The starting design is an antibody Fv whose loops sit across the strands, a loop and a helix of its target, a bacterial HypC/HybG/HupF family hydrogenase formation chaperone. All structures and binding effects described here come from computer prediction, not laboratory measurement.

Target: MCLALPGRVTAIMGDDPMMRIGKVAFSGVITEVNLCFVPDAKVGDYVLVHAGFAITTLDETAAARTFEYLHQERASTLLPES

Starting design: VH: EVQLEQSGAELMKPGASVKISCKATGYSSPFYTIEWIKQRPGHSLEWIGEIDPLLDNTYYNEKVKGKVTFTADASSNTAYMQLSSLTSEDSAVYYCARTKRGDSYWGQGTTLTVSS VL: DIELTQSPATLSVTPGDSVSLSCRASQSIDNDLHWYQQKSHESPRLLIKYTSTLMSGIPSRFSGSGSGTDFTLSINSVETEDFGVYFCQQVTTLPFTFGGGTKLDIK

Predicted complex (target, then binder):
């Protein structure tokens, strides 16, 4: 099952809508994400990322709820606590 | 209604450190991103950085790296900015704010005066 | 960093005049520009977001226009409550820099 992850856009690169790449921060990790499905995304926006693509934007409240759900999912199935 | 309440004015000596607080009230949701802005007398606004406690992420303007440290306490909805090794150039009003995506919430400002 | 240049630095007018304030960006920022008003001893107040979207509660005599690198805040028939300093801010690229400000003074 592919998991969609909430992240925050920190930079947007490229003018071409099909080549629009964003740097997206997840808890302590920044990775490049294709933004072609979220043409209205701006730096500072939260996005839901799946398979290297941002699939939608989220407001801060929705991002917080999604992150809490993901954290609970980790706690119930995987406990990576050191 | 969302409000940002900052700690009171500070009078400090050069070389000291100071911590300014910004408490958010009126939110029904968890603590969110807080921005910090500096304004020296007679100067424009300077965006100094932000803290996102949801993703445990900070961004510092290069001009203030090594000068400021952002922290947050989500349980009290309070963000903090610590300034170290104070000089007279740090004398300013400091605002906490939420200005992204058309938000318009600003703290009342905290006046920092650094004098010998 | 994206530099924003505001002009004029000071504008002296009589209530009832119409004015235009300029903000120029060092590179394209699309429409990602905000306008603020700051009165003495107060926090900035957001007037216009994203070039032209007037914030709730801001009088309709305020309007914004422009795109790319050249932006304008217009005030139709200035009122006494409009005096203060106006700042532009770009929000396309971190750090979200501000312009130097335009002071609107009574003549």
């Amino acid at each position: 099952m592919c998991l969609a992850l909430p992240g925050r856009v920190t930079a947007i690169m490229g003018d071409d809508p099909m080549m629009r790449i964003g740097k997206v921060a997840f808890s302590g990790v920044i990775t490049e994400v294709n933004l072609c499905f979220v043409p209205d995304a701006k730096v500072g926006d939260y996005v839901l990322v799946h398979a290297g693509f941002a699939i939608t934007t989220l407001d801060e409240t929705a991002a917080a709820r999604t992150f809490e759900y993901l954290h609970q999912e980790r706690a119930s199935t995987l406990l990576p606590e050191s | 209604e969302v409000q940002l309440e900052q700690s009171g004015a500070e009078l400090m000596k050069p070389g000291a450190s100071v911590k300014i607080s910004c408490k958010a009230t009126g939110y029904s949701s968890p603590f969110y991103t807080i921005e910090w802005i500096k304004q020296r007398p007679g100067h424009s606004l300077e965006w100094i950085g932000e803290i996102d406690p949801l993703l445990d992420n900070t961004y510092y303007n290069e001009k203030v790296k090594g000068k400021v440290t952002f922290t947050a306490d989500a349980s009290s909805n309070t963000a903090y900015m610590q300034l170290s090794s104070l000089t007279s150039e740090d004398s300013a009003v400091y605002y906490c704010a939420r200005t992204k995506r058309g938000d318009s919430y600003w703290g009342q400002g905290t006046t920092l005066t650094v004098s010998s | 960093d994206i530099e924003l240049t505001q002009s004029p630095a000071t504008l002296s007018v009589t209530p009832g005049d119409s004015v235009s304030l300029s903000c120029r960006a060092s590179q394209s920022i699309d429409n990602d520009l905000h306008w603020y008003q700051q009165k003495s001893h107060e926090s900035p107040r957001l007037l216009i977001k994203y070039t032209s979207t007037l914030m709730s509660g801001i009088p309709s005599r305020f309007s914004g226009s422009g795109s790319g690198t050249d932006f304008t805040l217009s005030i139709n028939s200035v009122e006494t409550e409009d005096f203060g300093v106006y700042f532009c801010q770009q929000v396309t690229t971190l750090p979200f820099t501000f312009g130097g400000g335009t002071k609107l003074d009574i003549k």

Binder residues are marked HC (heavy chain) or LC (light chain), and unmarked residues belong to the target. Numbering runs sequentially along each chain, without an antibody numbering scheme.

HC L54 and HC L55 rest on a largely hydrophobic patch around Y46 and F67. Nearby, R8 forms salt bridges with HC E50 and HC D52, but also lies close to the positive HC K100. HC R98 pairs with E60, HC R101 with D45, and LC D32 with K42.

Round 1: What does HC T33K do, given that the threonine only grazes R8, Y46 and E60?

Result: The replacement is predicted to be neutral and is not kept. The lysine lies against R8, and LC N31 gains a hydrogen bond to K42. Repulsion between lysine and arginine may offset the added contact.

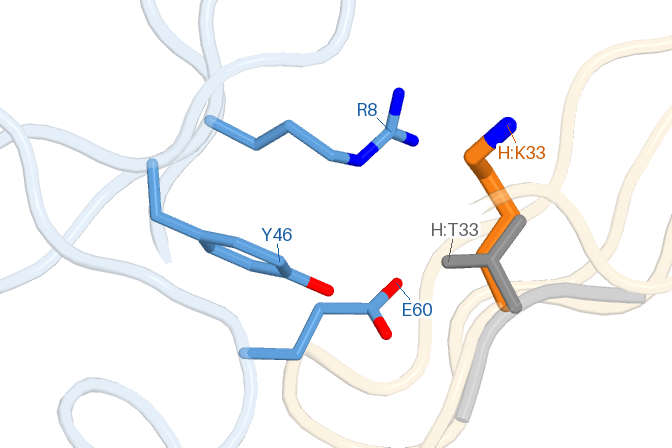
HC T33K is shown with the old side chain in gray, the new one in orange, and target R8, Y46 and E60 in blue. Here and below, any dashes link polar atoms that lie close in one sampled model; the description keeps to bonds found in a majority of the models.

Round 2: LC Y50 rests against K42, so what follows from LC Y50H?

Result: The variant is a poorer predicted binder and is set aside. It has no reliable pose from which to read contacts, but the smaller histidine ring may cover the lysine's hydrocarbon stem less well.

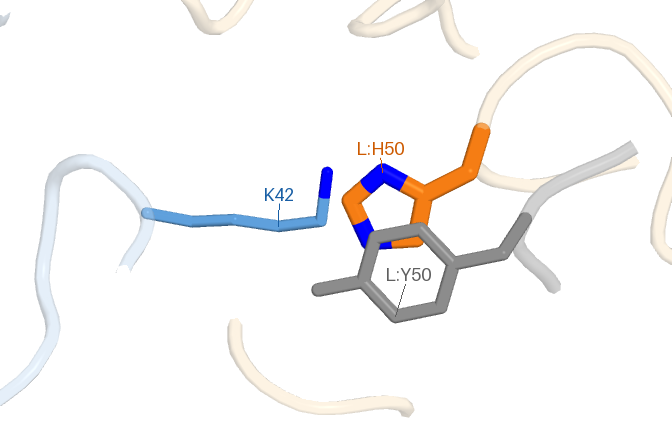
LC Y50H is shown beside target K42.

Round 3: How does HC R98H fare, where the arginine makes a salt bridge with E60?

Result: Predicted binding is about the same, and the parent sequence, the best design so far, keeps its arginine. Histidine hydrogen-bonds to E60, and LC N31 again reaches K42. This particular salt bridge therefore seems dispensable.

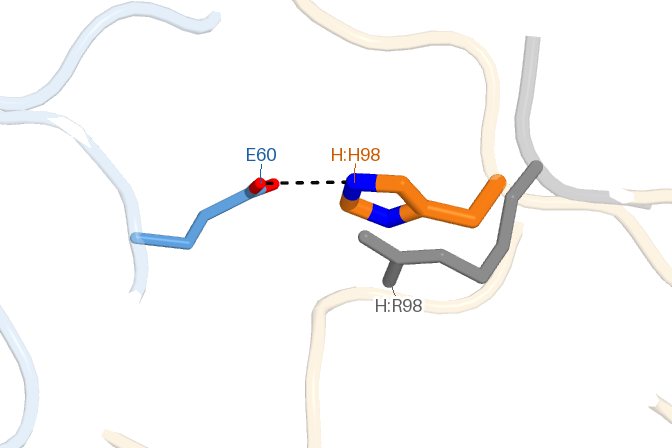
HC R98H is shown with target E60.

Round 4: HC L54 contacts Y46, A63, A64 and F67, while HC L55 contacts G7, R8, Y46 and F67. What happens with HC L54V/L55T?

Result: The pair is predicted to be deleterious and is dropped. The variant cannot be placed with confidence. Shorter side chains, one of them polar, probably fill the hydrophobic patch poorly, though neither replacement can be blamed alone.

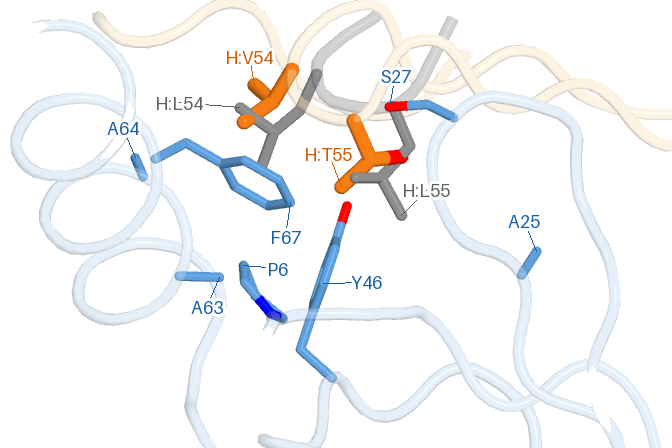
HC L54V/L55T is shown with target residues including Y46, A63, A64 and F67.

Round 5: What comes of LC T92I, in the third light-chain loop, where threonine just brushes V43?

Result: This is a better predicted binder and becomes the parent sequence. The isoleucine nestles against I12, and their backbones form a hydrogen bond. LC T93 now meets A11, the LC L94 backbone bonds to that of T10, and HC R101 adds packing against D45. The hydrophobic contact plausibly settles the loop along the edge of the target strand, where the backbones can pair.

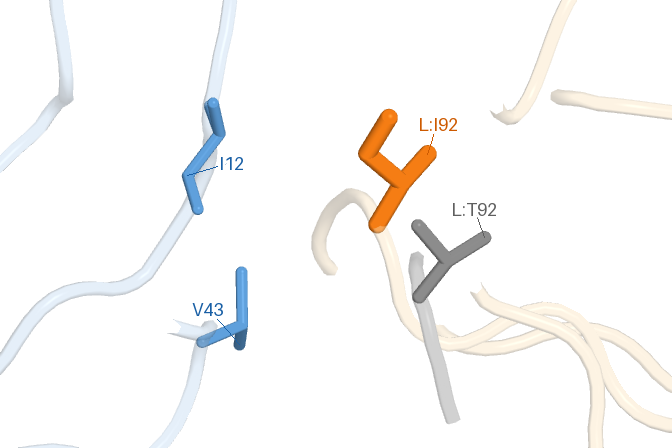
LC T92I is shown with target I12 and V43.

Round 6: HC L54 now leans on Y46 and A64, and LC V91 scarcely reaches V43. What is the effect of HC L54M/LC V91L?

Result: The variant is expected to be a weaker binder and is not adopted. Methionine adds A63 and F67 to its contacts, LC L91 still only skims V43, and LC L94 comes against V43. However, LC I92 loses its backbone bond to I12, HC L55 its backbone bond to S27, and HC R101 its packing on D45. Either longer side chain may nudge the binder out of alignment, at a cost that outweighs the local gains.

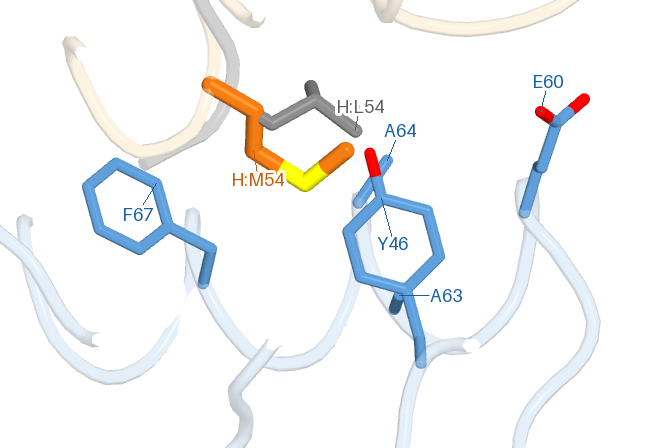
HC L54M is shown with target Y46, E60, A63, A64 and F67.

Round 7: With HC Y32 lightly touching E60 and LC Y50 lying against K42, how does HC Y32R/LC Y50E perform?

Result: It is predicted to be strongly deleterious and is discarded. No dependable pose emerges, although each new charge is opposite to that of its target neighbor. The aromatic rings may supply a fit that flexible charged side chains cannot.

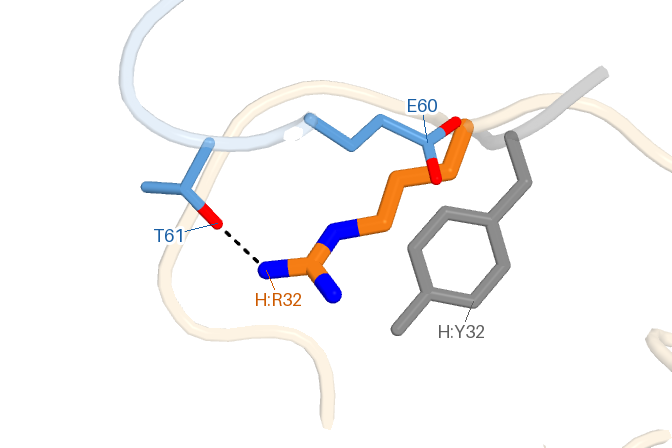
HC Y32R is shown near target E60 and T61.

Round 8: HC L55 covers G7, R8 and Y46 and has a backbone hydrogen bond with S27. HC R101 bonds to the D40 backbone, lies along K42 and forms a salt bridge with D45. What does HC L55S/R101Y do?

Result: A much weaker binder is expected, so the parent sequence stands. The binding geometry is uncertain. Serine gives up hydrophobic surface and tyrosine gives up the charge that matches D45, so either could be responsible.

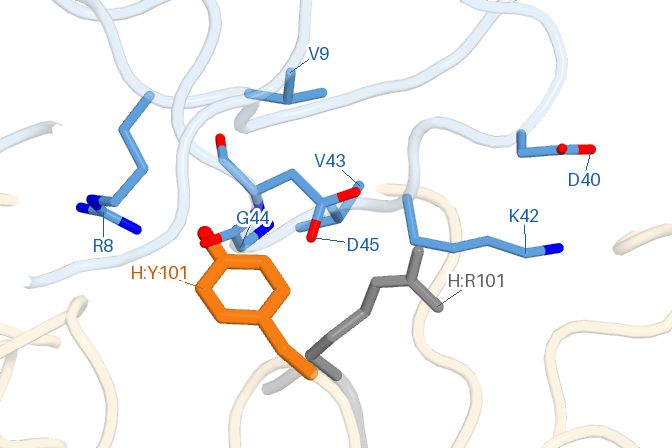
HC R101Y is laid onto the earlier design's pose, with target residues including D40, K42 and D45.

Round 9: What about HC K100Y/R101S, where the lysine touches G44 and the arginine engages D40, K42 and D45?

Result: This is a poorer predicted binder and is not carried forward. Tyrosine keeps the G44 contact and both packs against and hydrogen-bonds to R8, while serine offers only a hydrogen bond to D45. Losing the arginine's reach and charge likely outweighs those gains, but the two effects are not separated.

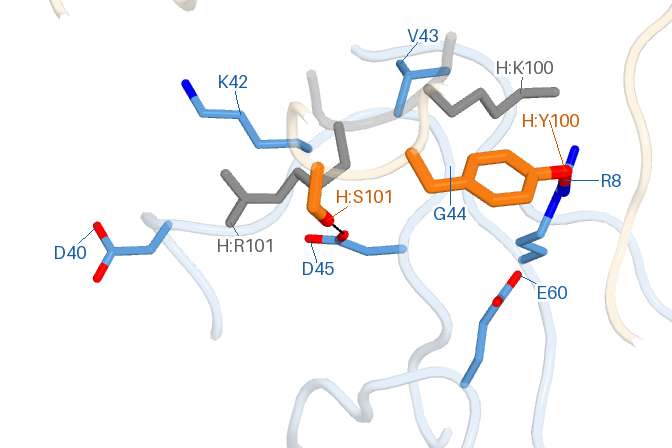
HC K100Y/R101S is shown with target residues including R8, K42, G44 and D45.

Round 10: HC Y32 still sits at the fringe of E60, and LC Y50 against K42. How does HC Y32R/LC Y50K turn out?

Result: The variant is a far poorer predicted binder, lacks a trustworthy pose and is dropped. The lysine could repel K42, but glutamate in the same pairing also fares badly in round 7. The shared features, HC Y32R and loss of the LC Y50 ring, are likelier causes.

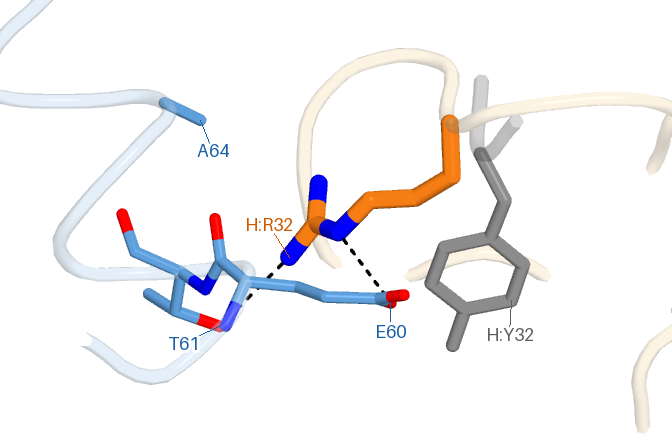
HC Y32R is shown with target E60, T61 and A64.

Round 11: Does HC L54I matter, when it only moves the branch point of a side chain touching Y46 and A64?

Result: It is predicted to be beneficial and joins LC T92I in the parent sequence. Isoleucine keeps those contacts and adds E60 and A63, while HC P30 settles against E60, T61 and A64. Branching closer to the backbone may let the heavy chain sit more snugly on the target helix.

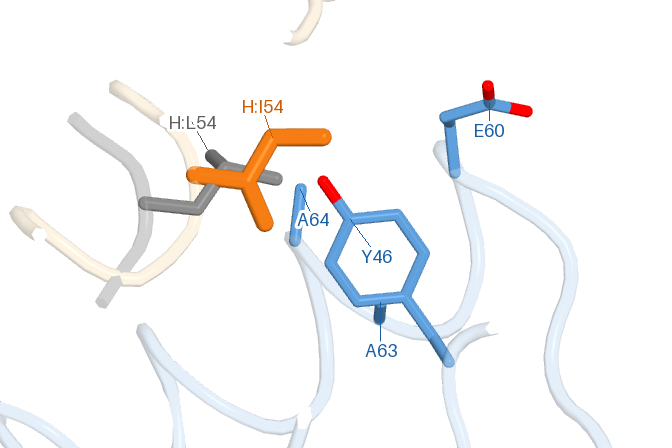
HC L54I is shown with target Y46, E60, A63 and A64.

Round 12: HC I54 spans Y46 and the helix, and HC K100 touches G44 and now forms a salt bridge with E60. What results from HC I54L/K100R?

Result: The combination is expected to be a much weaker binder and is rejected. Its placement is unresolved. Restoring leucine undoes the previous gain, and the size of the drop suggests that arginine's bulkier tip also fits poorly at HC position 100.

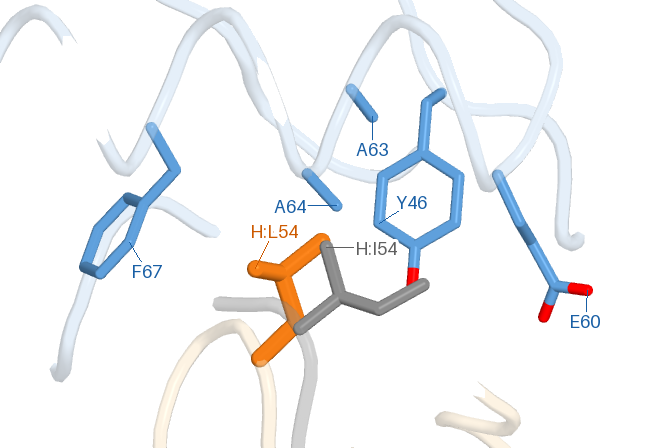
HC I54L is shown with target Y46, E60, A63, A64 and F67.

Round 13: HC Y32 now packs against E60, so what happens when HC Y32F removes its hydroxyl?

Result: The replacement is predicted to be neutral, and tyrosine stays. Phenylalanine makes only glancing contact with E60, HC D52 gains packing on R8, and HC R101 loses packing on D45. In this parent sequence, the ring appears to be enough.

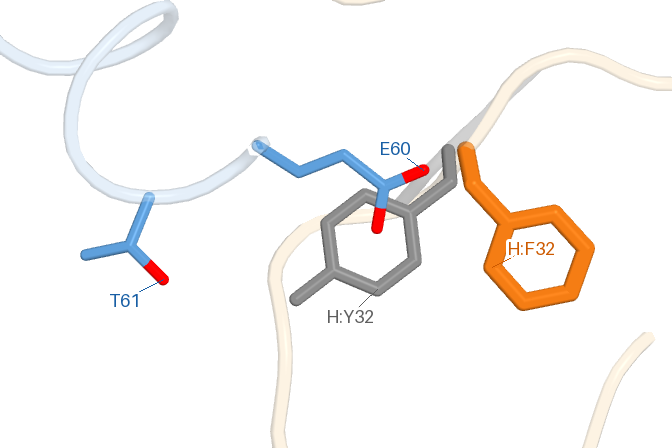
HC Y32F is shown beside target E60 and T61.

Round 14: How does the interface respond to HC R101D, which reverses the charge facing D40, K42 and D45?

Result: This is predicted to be highly deleterious, so arginine is retained. No convincing pose is found. Although K42 is nearby, aspartate probably repels D45, and it cannot donate arginine's hydrogen bond to the D40 backbone.

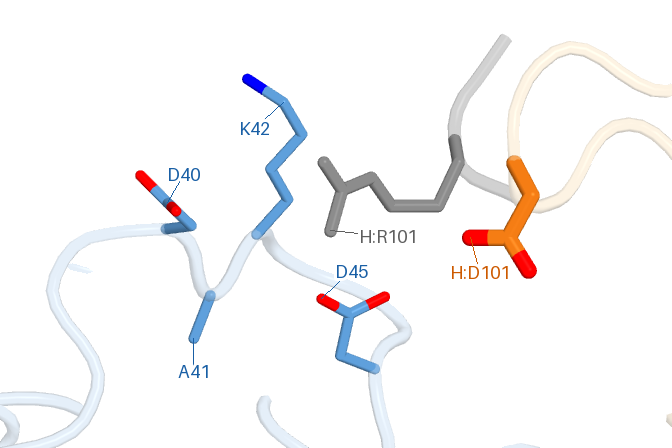
HC R101D is shown with target D40, A41, K42 and D45.

Round 15: HC S29 has only marginal contact with T61, as does LC V91 with V43. What does HC S29G/LC V91S bring?

Result: The variant is expected to be a stronger binder, and both replacements enter the parent sequence. Glycine makes no consistent target contact, and serine still hardly reaches V43. Elsewhere, HC Y32 gains a hydrogen bond to the G44 backbone and contact with Y46, and HC D52 packs against R8. The hydrogen bonds from HC T33 to Y46 and HC L55 to S27 disappear, as does the salt bridge from HC R98 to E60. Smaller residues may help indirectly by letting the loops resettle, though their separate contributions are unknown.

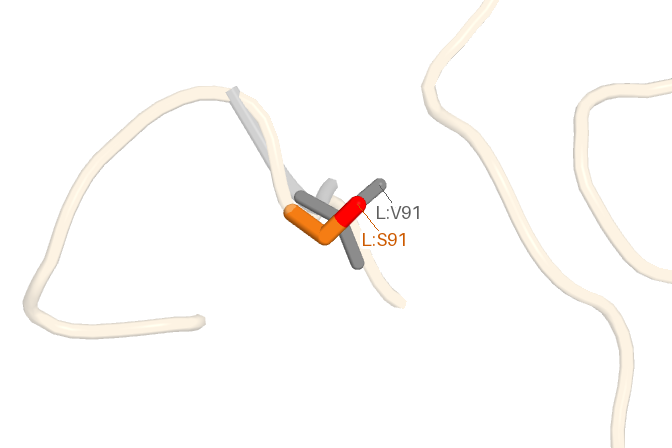
LC V91S is shown with no target residue close enough to be drawn.

Round 16: With HC L55 lying among P6, G7, R8, Y46 and F67, what is the effect of HC L55F?

Result: The variant is a far poorer predicted binder, and leucine stays. Phenylalanine touches the same residues, but HC Y32 loses its hold on G44 and Y46, and HC I54 loses A63. The larger ring probably props its neighbors away from the target.

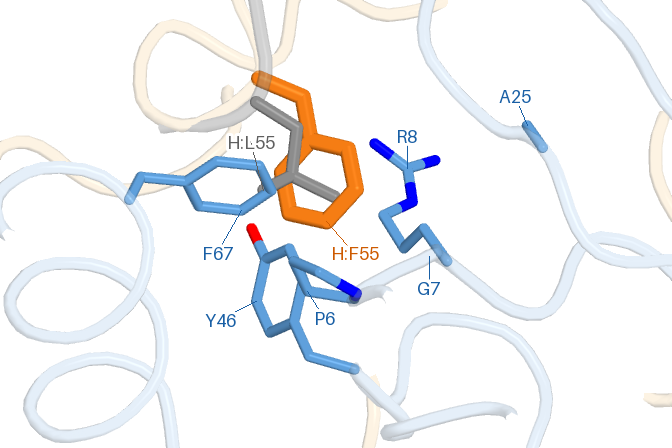
HC L55F is shown with target P6, G7, R8, A25, Y46 and F67.

The best design overall comes from round 15 and carries HC S29G/L54I and LC V91S/T92I. It is a far better predicted binder than the starting design, and its interface is modelled with confidence.

Final design: VH: EVQLEQSGAELMKPGASVKISCKATGYSGPFYTIEWIKQRPGHSLEWIGEIDPILDNTYYNEKVKGKVTFTADASSNTAYMQLSSLTSEDSAVYYCARTKRGDSYWGQGTTLTVSS VL: DIELTQSPATLSVTPGDSVSLSCRASQSIDNDLHWYQQKSHESPRLLIKYTSTLMSGIPSRFSGSGSGTDFTLSINSVETEDFGVYFCQQSITLPFTFGGGTKLDIK

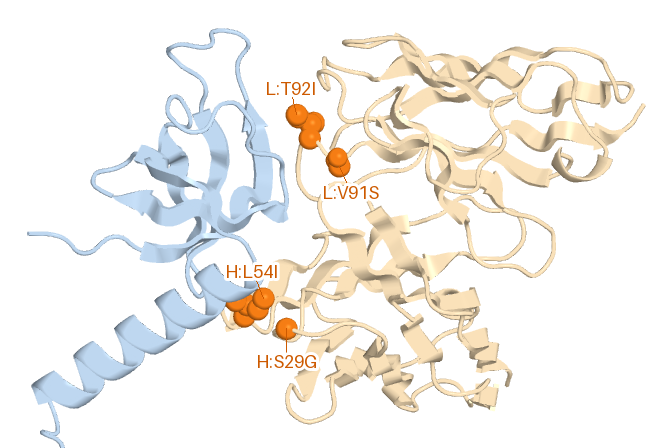
The whole final complex is shown with the target in pale blue, the binder in pale orange, and side chains that differ from the start as orange spheres.

Against this target, the predictions favor closely fitted aliphatic side chains: isoleucine at HC 54 against Y46 and the helix, leucine at HC 55 between Y46 and the P6 to R8 strand, and isoleucine at LC 92, where the loop pairs with the backbone from T10 to I12. Small residues at HC 29 and LC 91 are favored as a pair, apparently through their effect on other contacts.

Around these, the favored design places arginine at HC 101 against D45 and the D40 backbone, and lysine at HC 100 against E60. It keeps an aromatic ring at HC 32 and tyrosine at LC 50. The acidic HC E50 and HC D52 meet R8, and LC D32 meets K42, though none of these is varied.

The predictions disfavor a negative charge at HC 101, a bulky ring at HC 55, shortening HC 54 and HC 55 together, and exchanging both HC Y32 and LC Y50 for charged residues. They favor side chains that fit their own site while leaving the neighboring loops seated on the target.